The target is a YolD-like protein from Alkalihalobacillus, or possibly one domain of it. Its binding site combines an exposed stretch of helix, where nonpolar and polar side chains mingle, with neighboring strands and loops. The binder is an antibody Fv.

Target sequence: MNEHLKRGNLLWEGSRMFLPEHKEALLKQKEEEQKVPKPELDEQAFQEIGLVILDALNHTLPVRIDYWTLGNIKQAGGLVDRVNQREQQIHLETANGSLTLNFSDLINAELL

Starting Fv: VH: EVQLQQSGPELVKPGASVKVSCKASGYTFDDFEMYWVKQNHGESLEWIAYIAAFIDKTFYNQKFQGKATVTLDKSSSTAFMHLNSLTSEDSAVYYCARYYKGREFWGQGTLVTVSA VL: QAVVTQESALTTSPGETVTLTCRSSTGLDGRRHYLNWVQEKPDHLFSGLIGVTNNRMPGVPARFSGSLTGDKAVLTITGAQTEDEAIYFCALRYGDTYVFGGGTKLTVL

Predicted complex (target, then binder):
Amino acid sequence: MNEHLKRGNLLWEGSRMFLPEHKEALLKQKEEEQKVPKPELDEQAFQEIGLVILDALNHTLPVRIDYWTLGNIKQAGGLVDRVNQREQQIHLETANGSLTLNFSDLINAELL
Amino acid sequence: EVQLQQSGPELVKPGASVKVSCKASGYTFDDFEMYWVKQNHGESLEWIAYIAAFIDKTFYNQKFQGKATVTLDKSSSTAFMHLNSLTSEDSAVYYCARYYKGREFWGQGTLVTVSA
Amino acid sequence: QAVVTQESALTTSPGETVTLTCRSSTGLDGRRHYLNWVQEKPDHLFSGLIGVTNNRMPGVPARFSGSLTGDKAVLTITGAQTEDEAIYFCALRYGDTYVFGGGTKLTVL
Repeated sequence: MNEHLKRGNLLWEGSRMFLPEHKEALLKQKEEEQKVPKPELDEQAFQEIGLVILDALNHTLPVRIDYWTLGNIKQAGGLVDRVNQREQQIHLETANGSLTLNFSDLINAELL
Repeated sequence: EVQLQQSGPELVKPGASVKVSCKASGYTFDDFEMYWVKQNHGESLEWIAYIAAFIDKTFYNQKFQGKATVTLDKSSSTAFMHLNSLTSEDSAVYYCARYYKGREFWGQGTLVTVSA
Repeated sequence: QAVVTQESALTTSPGETVTLTCRSSTGLDGRRHYLNWVQEKPDHLFSGLIGVTNNRMPGVPARFSGSLTGDKAVLTITGAQTEDEAIYFCALRYGDTYVFGGGTKLTVL
């Protein structure tokens, strides 16, 4: 909602007696206010995402995955190492190490 | 190493049914996927079906809808293809195959002969 | 709906470079189009050679290479050997379907 705060206020006020813990608390409060409920994909949407993930797994292709975690939508890029149906998880190898994502948290997938 | 072992040859009469099995070994079956191929007498290949256990979906070539039904038994790591109402045109060699992490694995083939 | 077309037969000699071609009625560079090459040797022995246009599968000899030029996929065998005598199929995967070409019978004399 308040895109203006990211740019103007931080640049304008950040050079004065702004204490780090006060700034951190304000940013954390803002982050909490921007949280979104967990999206629920219908069966067809999940199947479309799943086919992209299978292409990435089977052909060793880089993929970007959008996922929900703790009220936030995040993105991760990498190579799919494993699809674990028993645990309902995928394993993605990213530049920052391995990432495990639950099927239910997946929002979108796109080959890079 | 992934290996696909198919059931043995079948000799059947017209109108009968046959069930071909394909047992997979050498990988964890959490993402079990398999496709089936028919090799006709003239050596041409036709795709029959693709089963994707991850998304709980099976895709069929329209030509084989109603003729073939594919299923999966995860506990035995075995895929099955059932062919019904057999005619002489169904006489062929049938293969299971899998493409996984840049490699393609084929079963040894199952000869089905439909003879009056 | 796609139609995949290959030469029916080609003849080469040991040591020669030979190219096999594969064309699709729907093109080969579409989104989520993947073209593979598969070798069939006698007694129905199928082996994958090339995936995703030009990725040689592990264990495949370096003399095999794949490329895409316009609406044509090419399998090149540089320095053909007698054991390369086989039938070569291209297969186009797109979306949830696969289509095979008619296969090219390569004779090495």

Numbering is sequential along each chain, and antibody residues carry the prefix VH or VL. Every structure described here, and every verdict on whether binding rises, falls or holds, comes from computation rather than measurement. Each variant is compared with the parent sequence, the best design up to that point.

In the starting model, VH F54 and VH I55 of CDR-H2 cover a nonpolar patch that includes target F46, G50, L51 and L54. CDR-H3 lies against target L57, N58 and H59 and reaches D81, while VL R32, VL Y34 and VL R93 converge on target D55.

Variant 1 changes A to V at VH position 52 and Y to H at VH position 99, and is predicted to be severely damaging. In the parent, VH A52 grazes target L54, and VH Y99 rests against target N58 and H59. Valine adds branched bulk and histidine offers a smaller, more polar ring, but the variant yields no reliable complex in which to examine either effect.

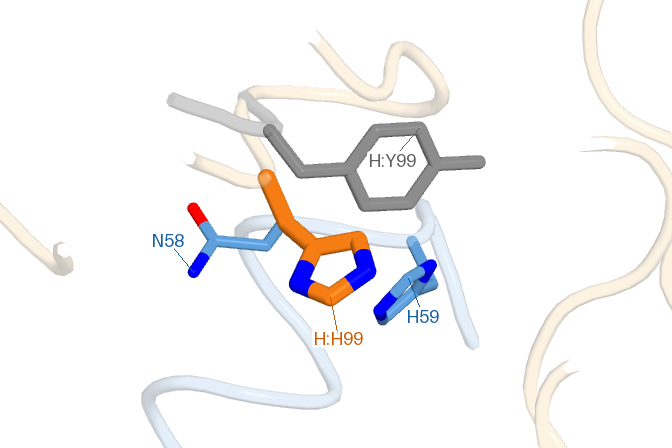
Y to H at VH position 99 beside target N58 and H59, with the old side chain gray, the new one orange and target residues blue, as in all close-ups. The close-ups each come from a single predicted structure, whose polar contacts are dashed; only those that persist from model to model count as bonds in the text.

Variant 2 pairs A to V at VH position 52 with Y to L at VL position 34. The pair is computed to be strongly unfavorable. VL Y34, in CDR-L1, hydrogen-bonds to target D55 and lies against H59 and L61. Leucine cannot form that bond, but with the binding mode again unresolved, neither mutation can be singled out.

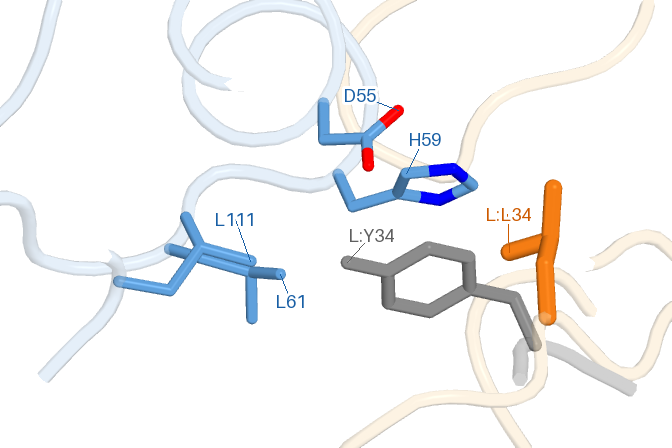
Y to L at VL position 34, laid onto the parent's pose, with target D55, H59, L61 and L111.

In variant 3, I to L at VH position 55 and Y to H at VH position 99 are together predicted to be damaging. VH I55 sits on the helix at target Q47, G50 and L51. Leucine keeps its nonpolar character and moves the branch point, but the model is too uncertain to show the new fit.

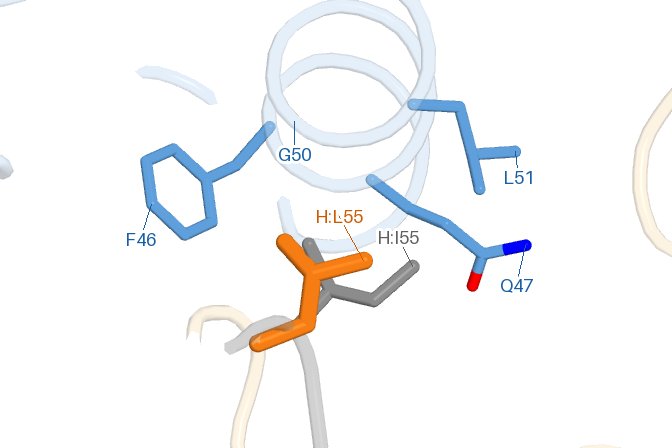
I to L at VH position 55, with target F46, Q47, G50 and L51.

Variant 4 combines Y to H at VH position 99 with G to P at VH position 102, and is computed to be highly unfavorable. No dependable pose emerges. VH G102 makes a main-chain hydrogen bond with target N58, and proline, which lacks an amide hydrogen and restricts the backbone, could disrupt that pairing.

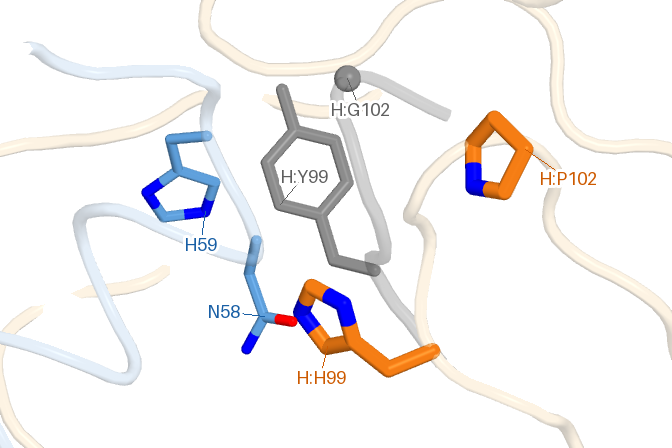
Y to H at VH position 99 and G to P at VH position 102, with target N58 and H59.

Variant 5 introduces F to L at VH position 32 and R to P at VL position 31, a combination predicted to be advantageous. Neither position touches the target consistently, before or after. Elsewhere, VH R98 gains a hydrogen bond to target N58, VH K101 adds a main-chain bond with target L57, and VL R32 reaches target L51, although VH Y99 slips off N58. The benefit may arise indirectly, through the shape of the loops. Both mutations enter the parent sequence.

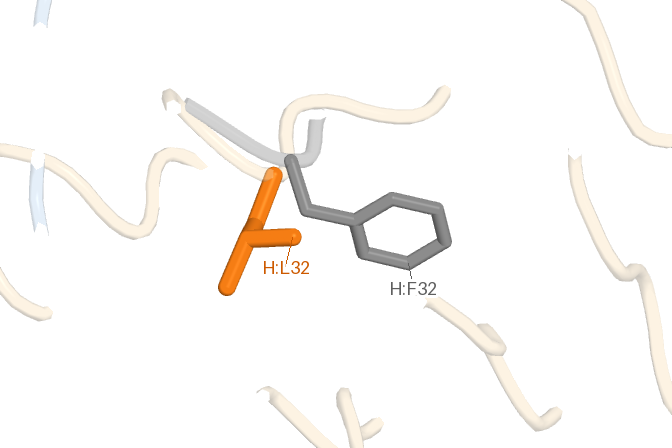
F to L at VH position 32, with no target residue near enough to draw.

Variant 6 applies I to L at VH position 55 and Y to H at VH position 99 to this new parent, and is computed to be unfavorable. The leucine keeps target G50 and L51 but gives up F46 and Q47, and VH F54 also leaves F46. The histidine touches target N58 as well as H59, yet the bonds from VH R98 to target N58 and from VH D30 to target Q85 disappear. Thinner coverage of the helix and these lost bonds may explain the decline.

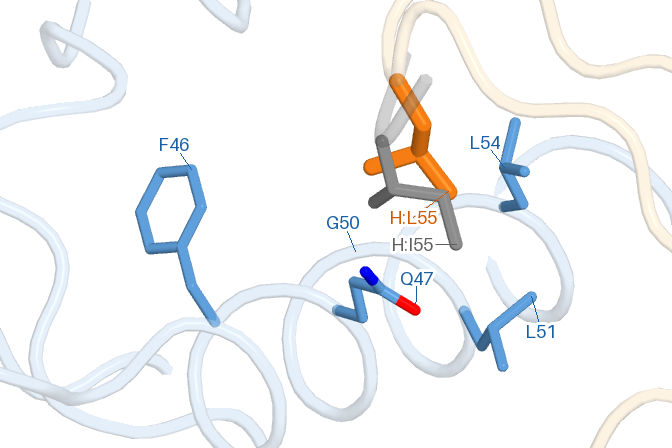
I to L at VH position 55, with target F46, Q47, G50, L51 and L54.

Variant 7 carries A to V at VH position 52, R to F at VL position 32 and Y to K at VL position 34. The set is predicted to be very damaging, and its placement on the target is uncertain. Phenylalanine cannot replace the salt bridge from VL R32 to target D55. Lysine could pair with that aspartate, but lacks the ring with which VL Y34 covers target H59 and L61.

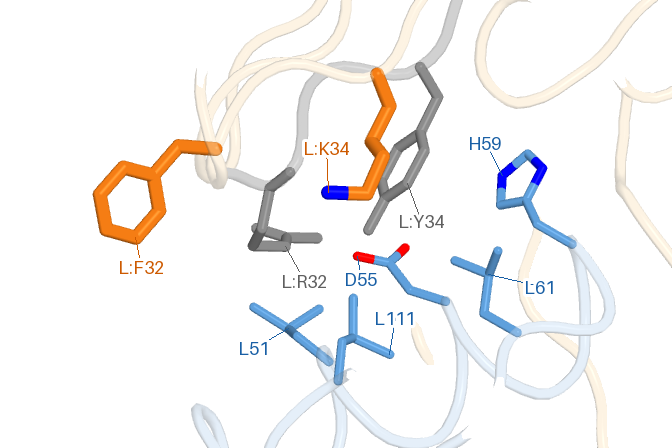
Y to K at VL position 34 and R to F at VL position 32, with target L51, D55, H59, L61 and L111.

Variant 8, with I to L at VH position 55 and R to N at VH position 103, is computed to be unfavorable. The leucine retains the isoleucine's partners and adds target L54, VH F59 reaches target Q47, and VH position 103 has no stable contact in either form. The bond from VH R98 to target N58 is lost, but the contacts offer no clear explanation.

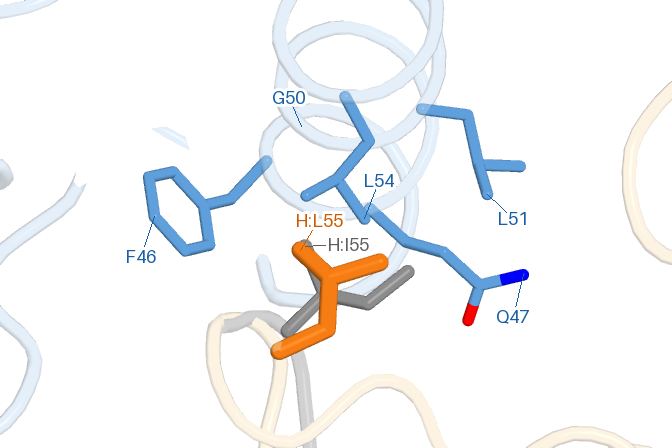
I to L at VH position 55, shown against target F46, Q47, G50, L51 and L54.

Variant 9 changes D to M at VH position 31, K to N at VH position 101 and Y to S at VL position 34. A large loss is predicted, with no trustworthy pose. In the parent, VH D31 lies against target V83, and VH K101 extends along target L57 to form a salt bridge with D81. Asparagine has neither the reach nor the charge for this, while serine removes most of the VL side chain facing target H59 and L61. Any of the three could contribute.

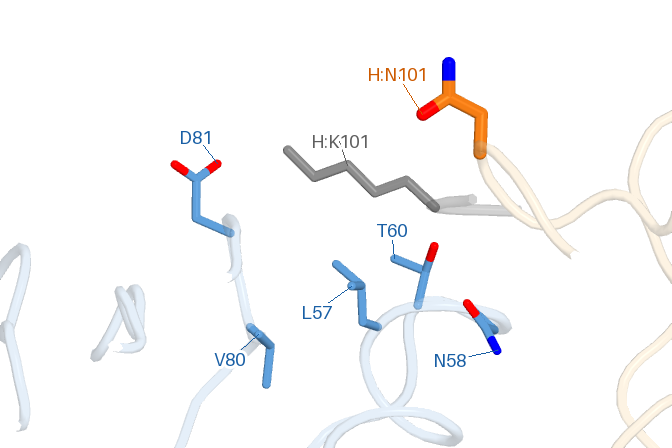
K to N at VH position 101, with target L57, N58, T60, V80 and D81.

Variant 10 joins I to L at VH position 55 and R to N at VH position 103 with D to P at VL position 96, and is computed to be favorable. The leucine covers the same residues as the isoleucine, the asparagine stays clear of the target, and the proline only brushes target L51. VH Y50 and VH Y99 gain contact with target N58, and VH F59 with Q47, while hydrogen bonds to target Q85 are lost. Since only the proline distinguishes this variant from variant 8, it accounts for the reversal in this background, perhaps by stiffening CDR-L3 or removing a negative charge near the acidic helix. All three mutations are carried forward.

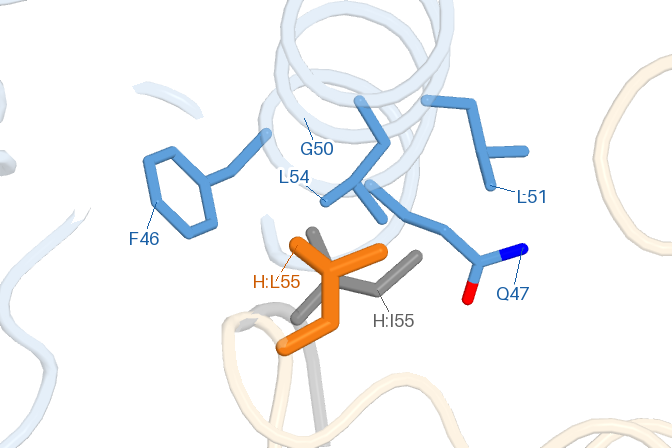
I to L at VH position 55, facing target F46, Q47, G50, L51 and L54.

In variant 11, F to Y at VH position 59, R to S at VL position 32 and G to T at VL position 95 are jointly predicted to be damaging. The tyrosine keeps target L51 but loses Q47. The serine abandons everything the arginine held, including the salt bridge to target D55 and packing against target V52 and L111. The threonine gains a hydrogen bond to D55, probably a poor exchange for a long, charged side chain.

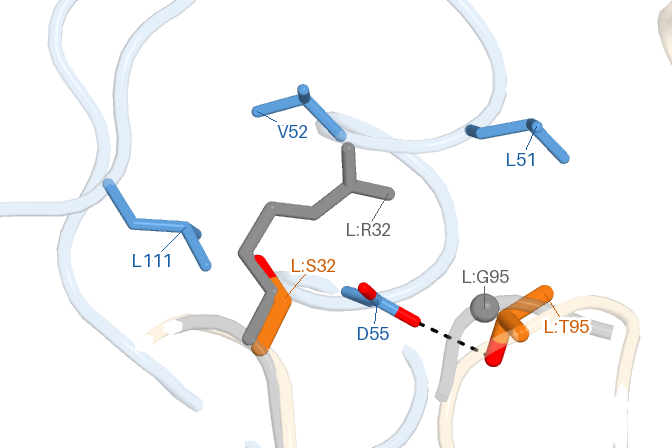
R to S at VL position 32 and G to T at VL position 95, with target L51, V52, D55 and L111.

Variant 12 makes three VH mutations, L to R at position 55, F to W at position 59 and Y to N at position 99, and is computed to be markedly unfavorable. The arginine finds a salt bridge with target E43 and keeps F46, but leaves Q47, G50 and L51. The tryptophan also loses Q47, and the asparagine lacks the tyrosine's hydrogen bond to target H59. A peripheral charge pair apparently cannot make up for these losses along the helix.

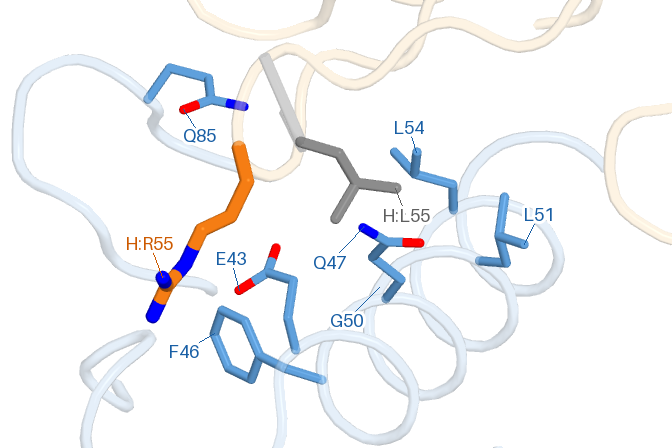
L to R at VH position 55, with target E43, F46, Q47, G50, L51, L54 and Q85.

Variant 13 changes D to G at VH position 30 and Y to R at VH position 50, with an effect predicted to be severely damaging. VH position 30 only skims the target in either form. The arginine forfeits the tyrosine's hydrogen bond to target N58 and sits loosely near L51 and L54, where a charge is probably ill suited. With new polar contacts appearing elsewhere, the size of the loss is not fully explained.

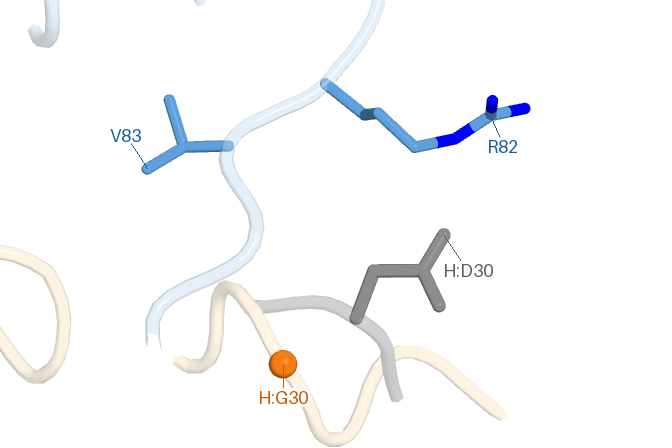
D to G at VH position 30, with target R82 and V83.

For variant 14, F to W at VH position 59 and K to L at VH position 101 are computed to be unfavorable. Tryptophan again holds target L51 without Q47. Leucine preserves the main-chain bond with target N58 but loses all of the lysine's contacts with L57 and D81. As in variant 9, this suggests that the site rewards a long side chain with a positive tip.

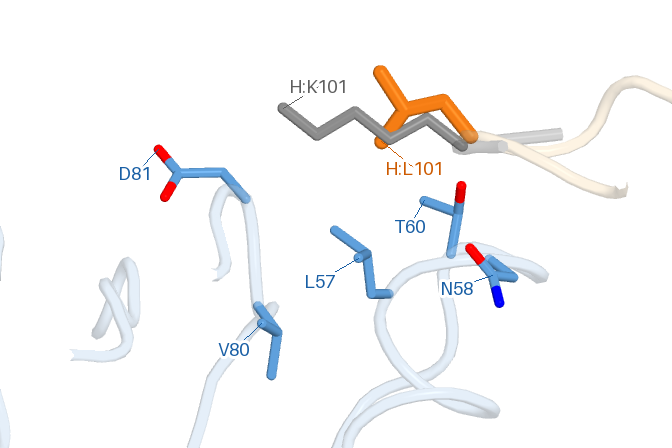
K to L at VH position 101, with target L57, N58, T60, V80 and D81.

Variant 15 pairs E to S at VH position 33 with Y to L at VL position 34, and is predicted to be advantageous. The glutamate lay against nonpolar target L54, whereas the small, neutral serine hydrogen-bonds to target N58 as VH Y50 releases it. VL Y34 has no hydrogen bond to target D55 in this parent, so leucine may sacrifice little, and it packs against D55, H59 and L61. VH F54 shifts from target G50 and I53 toward N84 and Q85, and VH A53 regains its bond to Q85. Both mutations are kept, and the contrast with variant 2 shows that the leucine's prospects depend on the accompanying sequence.

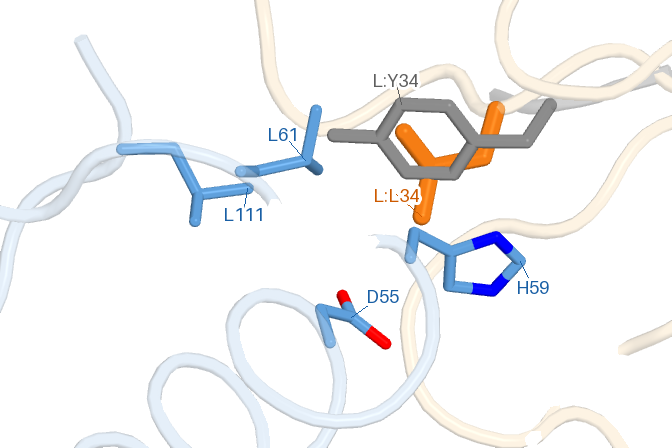
Y to L at VL position 34, with target D55, H59, L61 and L111.

Variant 16 introduces A to V at VH position 52, D to N at VH position 56 and G to D at VL position 30, and is computed to be unfavorable. The valine presses more closely on target L54, the asparagine gains a hydrogen bond to target Q85, and VL position 30 remains out of contact. However, VH F54 withdraws from target N84, Q88 and I90 toward G50. Added bulk at VH position 52 may displace this ring, although the valine is never tested alone.

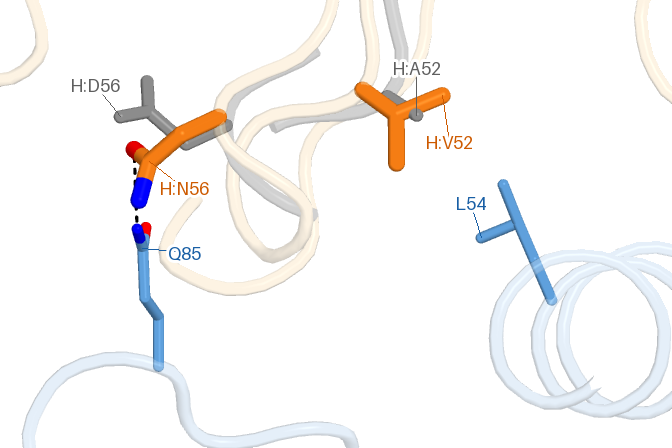
A to V at VH position 52 and D to N at VH position 56, with target L54 and Q85.

The best design overall is variant 15, which combines the mutations of variants 5, 10 and 15. It is predicted to bind far better than the starting Fv, and its interface is modelled with confidence.

Final Fv: VH: EVQLQQSGPELVKPGASVKVSCKASGYTFDDLSMYWVKQNHGESLEWIAYIAAFLDKTFYNQKFQGKATVTLDKSSSTAFMHLNSLTSEDSAVYYCARYYKGNEFWGQGTLVTVSA VL: QAVVTQESALTTSPGETVTLTCRSSTGLDGPRHLLNWVQEKPDHLFSGLIGVTNNRMPGVPARFSGSLTGDKAVLTITGAQTEDEAIYFCALRYGPTYVFGGGTKLTVL

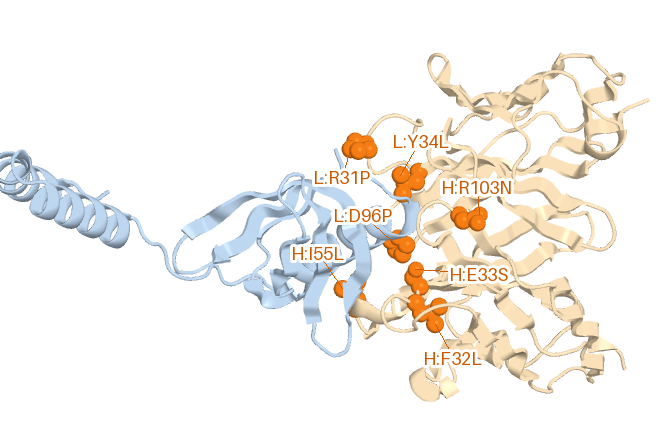
The whole final complex, with the target pale blue, the binder pale orange and side chains that differ from the start as orange spheres.

The predictions favor a nonpolar CDR-H2 framed by specific polar contacts. An aromatic ring at VH position 54 fits against target V83, I90 and F103, an aliphatic side chain at VH position 55 covers target G50, L51 and L54, and phenylalanine at VH position 59 spans target Q47 and L51. In CDR-H3, the preferred residues are tyrosine at VH position 99 against target H59, lysine at VH position 101 reaching target D81, and glycine at VH position 102 pairing with the backbone of target N58. That asparagine is also met by a small polar residue at VH position 33. Arginines at VL positions 32 and 93 complement target D55, leucine at VL position 34 suits target H59 and L61, and proline at VL position 96 appears to help indirectly.

The models argue against added bulk at VH positions 52 and 59, positive charge at VH positions 50 and 55, smaller polar replacements for VH Y99, proline at VH position 102, and loss of the charge on VH K101 or VL R32. Because these mutations were tested in combination, each preference remains an inference.